The target is a universal stress protein from Myxococcales.

Target sequence: MSDAAHPEIFQRILVPVDFVDAGDDELEPGAQAVVVNDHRIVFTGPTLRAITMATALGRVTGATVRLVHSTPPLQTSTVYSGPVSLPSALIQEIHDRAKATSTEALQKIGPEFAEGVTLEFAVRPGQPLAVVLEEAERFRPDLIVMAASGRSRVARFFVGSTADRVIRQASCPVMVVPADGR

Starting minibinder sequence: MSKEIEEEVEKIFKEEGIKFWILPGKGDNKEEAIKLLEEFIKAYKKMTKEERELFKKSDLNPPKKEE

Folding the sequences together gives this model.
């Protein structure tokens, strides 16, 4: 296949996505919520902005845009303070449920952004930085789009130094979108 | 390397007021950074007016929803 008329970049865009189970809390400006199995899942403003900018770019380039979300890691360390570890079957059930809930949340928010782009979802257990870098190895993006850390008190990908660490370690370009004006 | 391309990219960014960063990957040089910006400019020119505004705002707080 000849692709000499196609851009060599902005064809595979990876977007780290944060969302949280917010219960009955009021939404902050710019946030959106979906309901999954009695959980109210909130996509923060910075997350939605990153998705919007990535899909705007991908719409004109013909990109595949992959959203990646990190769920809490499956640890052998117990949620108990005592000497008893959780059975592996229970640990797996907790993981499966978190993955299913997160995947459904992405599927509910995704159609709003899917016009004109190929939109994909990845939900992986692990620490945010590791999840992003490992998914980059799988997907081989030519661009990562993420908002700079700003006012979000609950963002896992955009908290403190996470964006700086992605920038420093990523093998592909990173578009850093200011989460606030200054 | 084309100095002409570098100058054209800088001119367009100034004229459009583009207010974000695209940071090249680990170890990239100046030529790779300019090529990245050139490809962004090509895509940007194909965007709608509303889409282009996403990349130009100096105040990047989310807009408040009207009631």
């Amino acid at each position: 296949m000849s692709d000499a008329a196609h851009p060599e970049i902005f064809q595979r865009i990876l977007v780290p996505v944060d969302f949280v189970d917010a219960g009955d809390d009021e939404l902050e400006p710019g946030a959106q919520a979906v309901v999954v199995n009695d959980h109210r899942i909130v996509f923060t403003g910075p997350t939605l902005r990153a998705i919007t900018m990535a899909t705007a770019l991908g719409r004109v380039t013909g990109a595949t845009v992959r959203l990646v979300h990190s769920t809490p890691p499956l640890q052998t360390s117990t949620v108990y303070s005592g000497p008893v570890s959780l059975p592996s079957a229970l640990i797996q059930e907790i993981h499966d449920r978190a993955k299913a809930t997160s995947t459904e949340a992405l599927q509910k928010i995704g159609p709003e952004f899917a016009e004109g782009v190929t939109l994909e979802f990845a939900v992986r257990p692990g620490q945010p930085l590791a999840v992003v870098l490992e998914e980059a190895e799988r997907f081989r993006p030519d661009l990562i789009v993420m908002a700079a850390s700003g006012r979000s008190r609950v963002a896992r990908f955009f908290v403190g130094s996470t964006a700086d660490r992605v920038i420093r370690q990523a093998s592909c370009p990173v578009m850093v979108v200011p989460a606030d004006g200054r | 390397m084309s100095k002409e391309i570098e100058e054209e990219v800088e001119k367009i960014f100034k004229e459009e007021g583009i207010k974000f960063w695209i940071l090249p990957g680990k170890g990239d040089n100046k030529e790779e950074a300019i090529k990245l910006l050139e490809e962004f400019i090509k895509a940007y020119k194909k965007m709608t007016k509303e889409e282009r505004e996403l990349f130009k705002k100096s105040d990047l707080n989310p807009p408040k929803k009207e009631e």

Every structure and every effect on binding described here is a computed prediction rather than a measurement.

The first round tries F40T in the binder's second helix, where the phenylalanine rests against target residues F10 and M175. Here's what F40T does to this binder: it sharply lowers predicted affinity. No reliable bound arrangement emerges, probably because a small, polar threonine cannot cover the greasy surface under the ring. The starting design remains the parent sequence, the one that new substitutions build on.

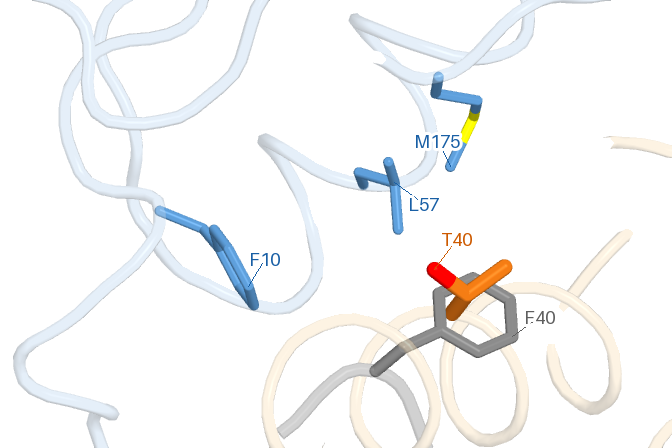
F40T beside target F10, L57 and M175, with the old side chain gray, the new one orange and the target's residues blue. Dashes in these pictures mark polar contacts in a single prediction; the text counts only contacts that most of the models share.

Next comes L23Y. This loop leucine touches the target's I167, and its backbone hydrogen-bonds to that of target V174. Within the binder, the change leaves predicted affinity about the same. Tyrosine keeps both interactions and reaches target V176, while binder K57 meets target R49. The added contacts bring no clear benefit, and the leucine stays.

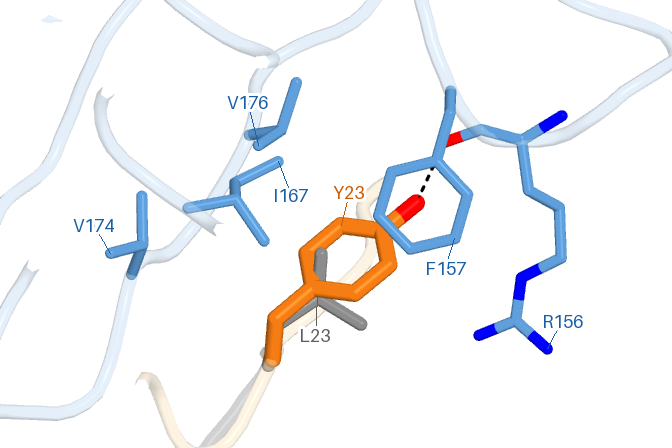
L23Y with target R156, F157, I167, V174 and V176.

L60A trims a loop residue that only grazes the target's R49, D180 and G181. Its predicted effect on binding, judged against the parent sequence, is neutral. Alanine still brushes G181, and binder W21 and K57 pick up contacts with target V176 and G181, respectively. The leucine seems to contribute little, and the substitution is not kept.

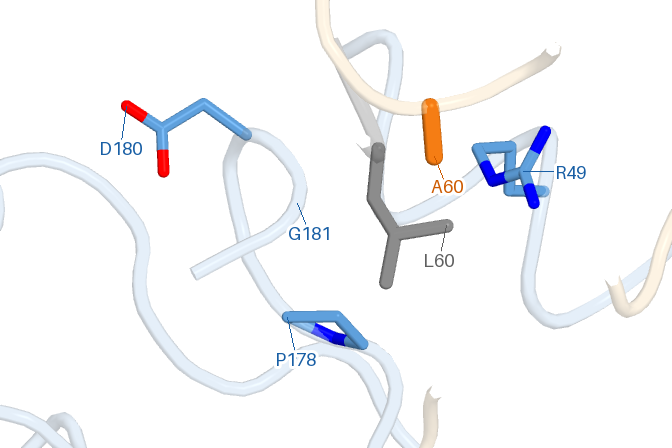
L60A with target R49, P178, D180 and G181.

G25K adds a side chain to a loop position in faint contact with the target's A170 through P173. Here's what it does: it raises predicted affinity. Lysine lies against target S171 and C172, although binder K26 loses its backbone hydrogen bond to target A170. The long side chain plausibly covers surface that glycine cannot reach. G25K joins the parent sequence.

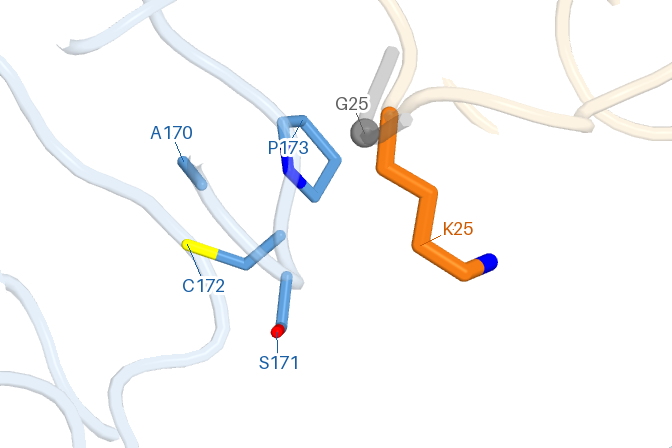
G25K with target A170, S171, C172 and P173.

In the second helix, A43L enlarges an alanine that just reaches the target's L57, V60 and T61. The change decreases the binder's modelled affinity. Leucine contacts target P7, F10, V60 and T61, and binder F40 now meets target L57, so lost contact does not explain the result. The extra bulk may crowd the helix. Alanine stays.

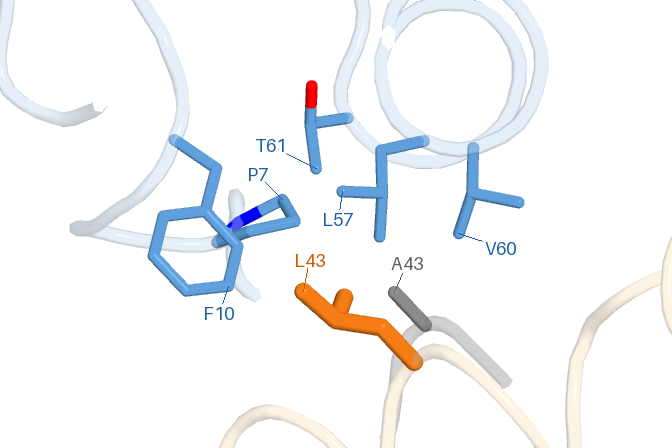
A43L with target P7, F10, L57, V60 and T61.

L60M revisits the binder's L60, which in the current parent sequence leans on target P178. The computed effect on binding is neutral. Methionine finds no lasting contact with the target, again suggesting that this side chain matters little, and it is not adopted.

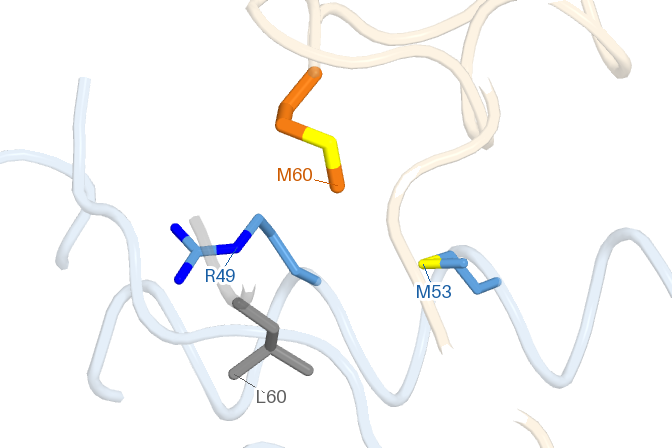
L60M with target R49 and M53, the old binder overlaid on the new pose.

K35A removes a charge from the second helix, at a position with no consistent target contact. Here's what that does: it leaves predicted affinity essentially unchanged. Alanine does not engage the target either, so the position probably lies outside the interface. The parent sequence keeps its lysine.

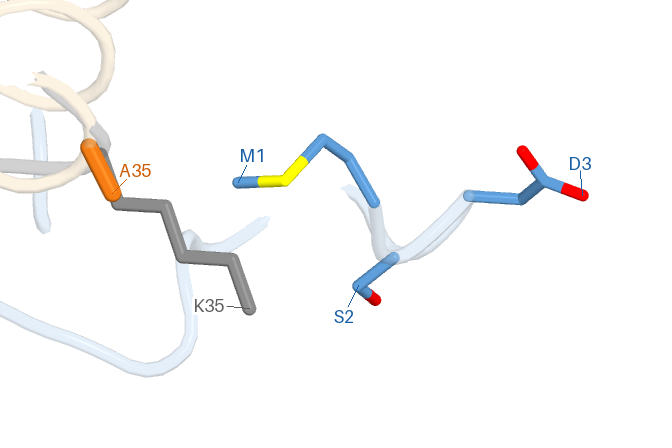
K35A with target M1, S2 and D3.

The next round combines L23S, E39R, E51R and F55Y. Binder L23 contacts target I167 and V174, E39 touches target I9, E51 touches target A56 and forms a salt bridge with target R59, and F55 sits on target M53 and M175. Together, the changes greatly decrease predicted affinity, leave no credible complex and are dropped. Placing arginine opposite R59 could cause repulsion, and serine gives up hydrophobic surface, but no single substitution can be blamed.

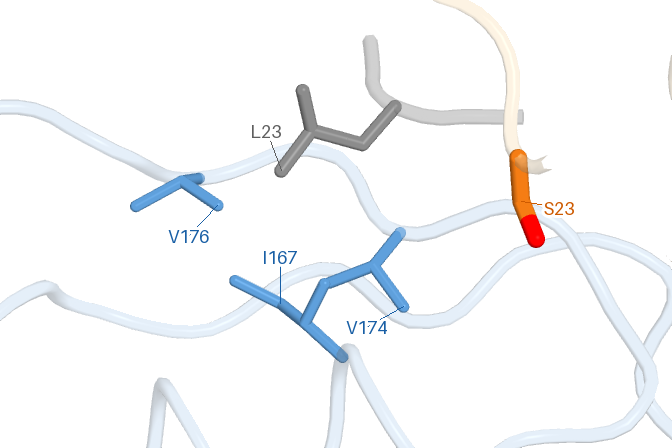
L23S with target I167, V174 and V176, the variant overlaid on the earlier design's pose.

L23M, L36F, K46Y and E51K also arrive as a group. Binder L23 and E51 have the contacts just described, L36 lies against target F10 and P173, and K46 against target V60. The predicted effect on binding, judged against the parent sequence, is a large reduction. The binder cannot be placed with confidence, and the set is discarded. Reversing the charge opposite target R59 is again a suspect, though it is not tested alone.

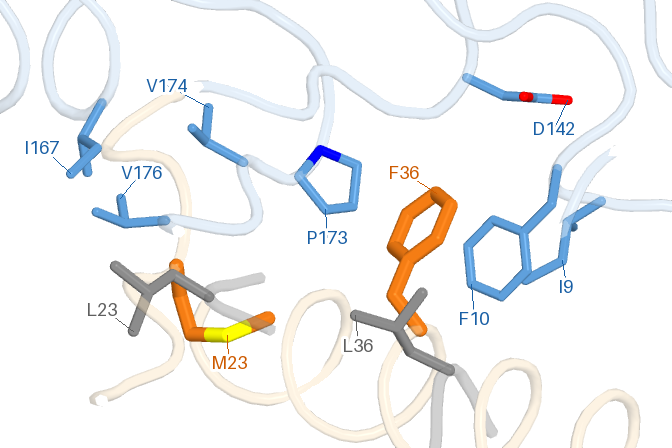
L36F and L23M with target I9, F10, I167, P173, V174 and V176.

K25E flips the charge of the lysine lying on the target's S171 and C172. Here's what it does to this binder: it steeply lowers expected affinity. No dependable pose remains. Neither target residue is charged, so a broken salt bridge is not the explanation; perhaps the shorter glutamate brings its charge too close to a surface where lysine lays its hydrocarbon stem. K25 stays.

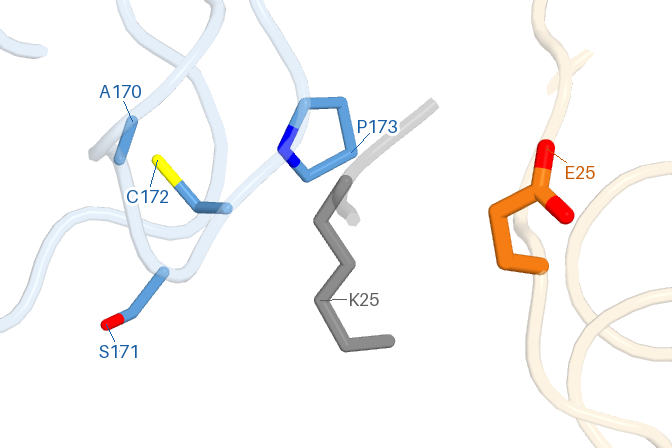
K25E with target A170 through P173, the variant overlaid on the earlier design's pose.

In the third helix, L54I reshapes a side chain that touches target T52. The change does not appreciably alter predicted affinity. Isoleucine keeps that contact, adds target M53 and makes a backbone hydrogen bond to target R49. The two isomers appear to serve equally well, and leucine is retained.

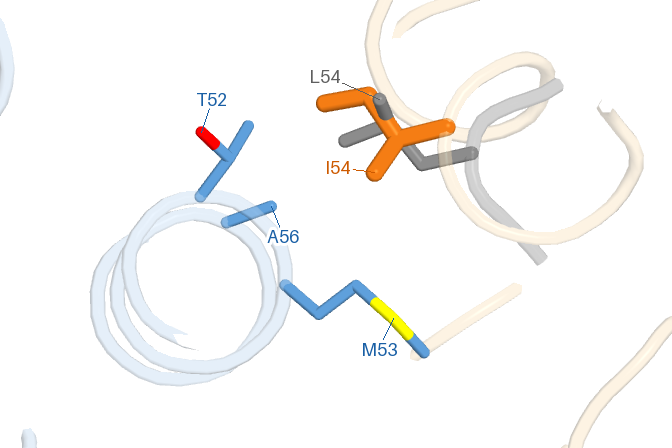
L54I with target T52, M53 and A56.

F20M, K25H, E39Q and M47K are tried together. Binder F20 rests on target M175, K25 on target S171 and C172, E39 on target I9, and M47 on target L57 and V60. The computed effect on binding is a large reduction, with no convincing bound structure. A lysine facing the hydrophobic L57 and V60 is one plausible cause among several. None of the substitutions carries forward.

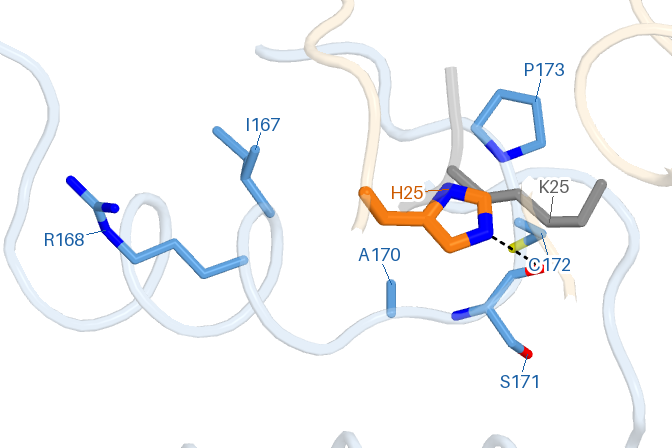
K25H with target I167, R168 and A170 through P173.

W21P replaces a loop tryptophan whose backbone hydrogen-bonds to that of target V176. Here's what W21P does: it raises predicted affinity. The hydrogen bond disappears and proline only skims target V174 and M175, but neighbouring binder F20 gains contacts with target R49, V177 and P178. Proline restricts the backbone, so the benefit may come from the shape it gives the loop. W21P enters the parent sequence.

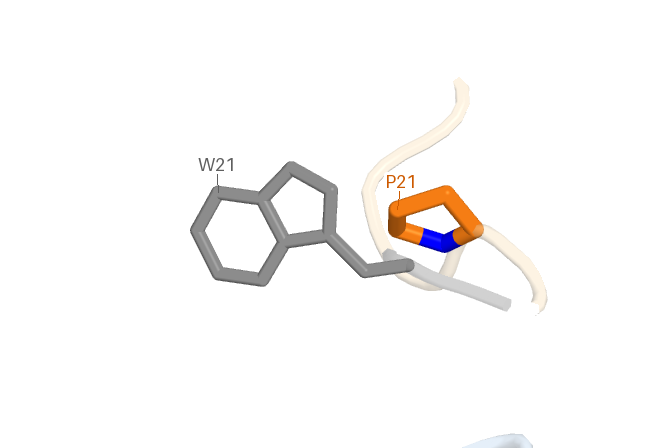
W21P, with no target residue near enough to be drawn.

The following round brings F20A, L23Y, E39N and S58P. Binder F20 now spans target R49, M53, M175, V177 and P178, L23 still contacts target I167 and V174, E39 touches target I9, and S58 grazes target G181. Within the binder, these changes increase modelled affinity, and all are carried forward.

Binder A20 keeps only target M175, Y23 adds target V176, N39 stays on target I9, and P58 reaches target R182. Binder P21 regains the backbone hydrogen bond to V176, while I22 loses contact with target F10 and L54 loses a backbone hydrogen bond to target R49. The loop may settle better along the target's strand, but the credit belongs to the group; L23Y alone was neutral in the starting design.

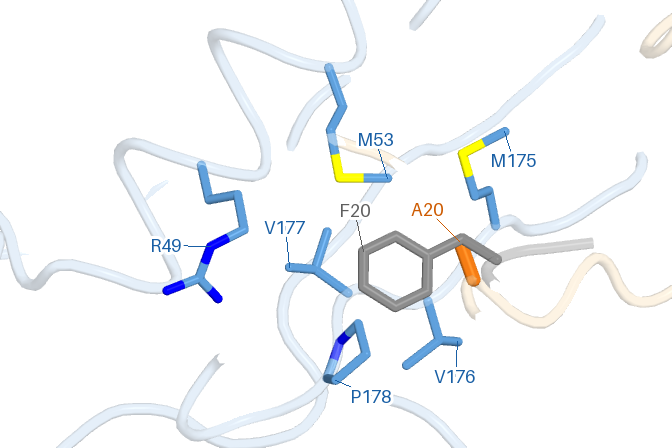
F20A with target R49, M53 and M175 through P178.

L54Y puts an aromatic ring where leucine touches the target's T52 and M53. The predicted effect on binding, judged against the new parent sequence, is neutral. Tyrosine keeps only T52 and the binder shifts: its P58 touches target P178 and makes a backbone hydrogen bond to target R49, and its P62 meets target L48. Gains and losses may cancel, and leucine stays.

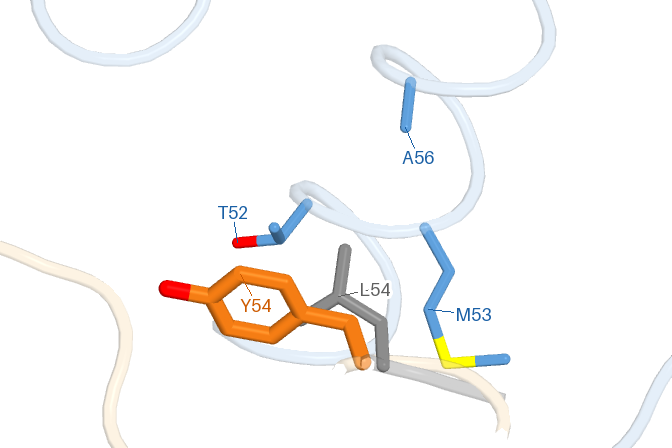
L54Y with target T52, M53 and A56.

F40M swaps the ring lying on target F10 and M175 for a flexible hydrophobic chain. Here's what it does to this binder: it greatly lowers predicted affinity. Methionine keeps both contacts and adds target L57, and binder P21 gains target F157, so the contacts alone do not explain the drop. Taken with F40T, it suggests that the flat, rigid ring matters. F40 is retained.

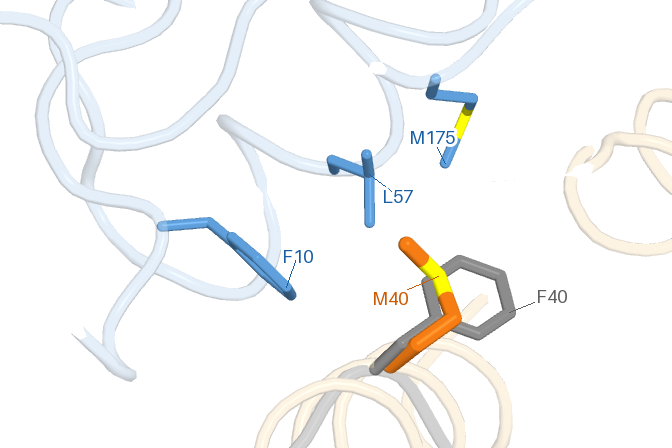
F40M with target F10, L57 and M175.

M47E changes the loop methionine that sits against the target's L57 and V60. The substitution strongly decreases the binder's expected affinity, and no trustworthy pose is found. Burying a carboxylate against hydrophobic side chains is probably too costly, a reading that also fits the group containing M47K. Methionine stays.

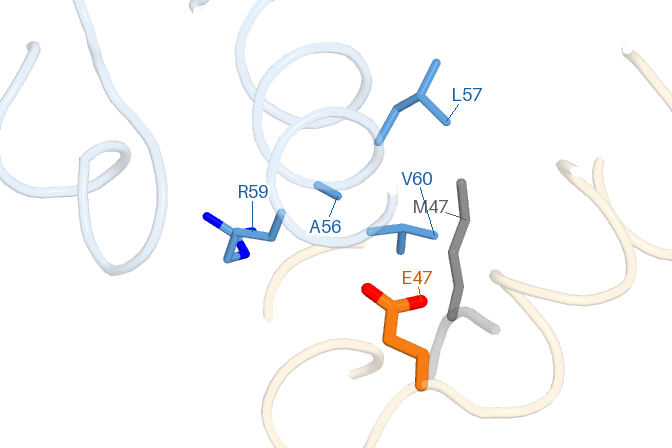
M47E with target A56, L57, R59 and V60.

Another round combines F40R, L54I, K57E and P58I. Binder F40 contacts target F10 and M175, L54 contacts target T52 and M53, K57 has no stable partner, and P58 touches target R182. The predicted effect on binding is a large reduction, with no well-defined complex. Given the other substitutions at position 40, F40R is the likeliest cause, though this round does not isolate it. The parent sequence is unchanged.

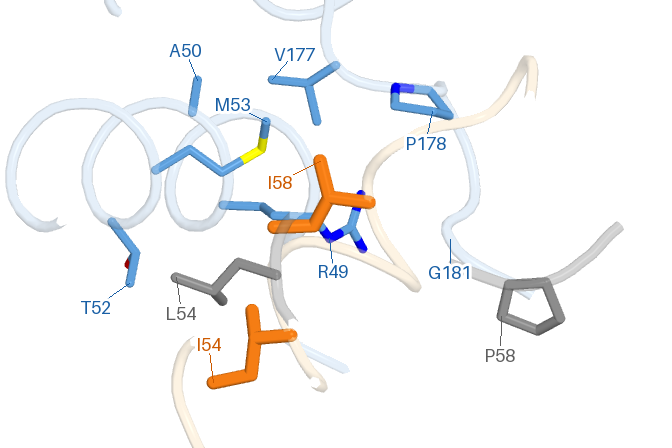
P58I and L54I with target R49, T52, M53, P178 and G181, the variant overlaid on the earlier design's pose.

The best design overall carries F20A, W21P, L23Y, G25K, E39N and S58P, and is predicted to bind far better than the start, with a confidently modelled interface.

Final sequence: MSKEIEEEVEKIFKEEGIKAPIYPKKGDNKEEAIKLLENFIKAYKKMTKEERELFKKPDLNPPKKEE

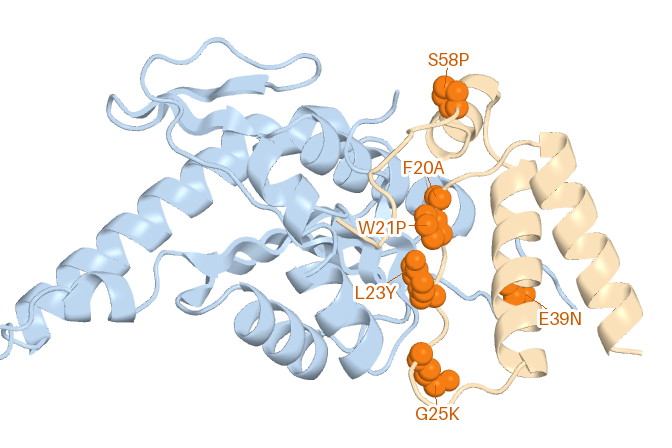
The whole final complex, with the target pale blue, the binder pale orange and side chains that differ from the start as orange spheres.

For this target, the predictions favor a binder that covers a hydrophobic surface and runs a loop along the strand from V174 to V176. On that surface, the clearest preferences are phenylalanine at binder position 40, against target F10 and M175, and an uncharged, greasy residue such as methionine at 47, against target L57 and V60. Binder L36, F55 and the salt bridge from E51 to target R59 also look worth keeping, although they were changed only in groups.

In the binder's loop, the predictions favor proline at 21 and lysine at 25, and the best design makes backbone hydrogen bonds from positions 21 and 23 to the target strand. Binder positions 23 and 54 accept more than one bulky side chain, while 35 and 60 appear to matter little. The things to avoid are losing the ring at 40, enlarging the alanine at 43 to leucine, placing glutamate at 25 or a charge at 47, and probably putting a positive residue opposite the target's R59.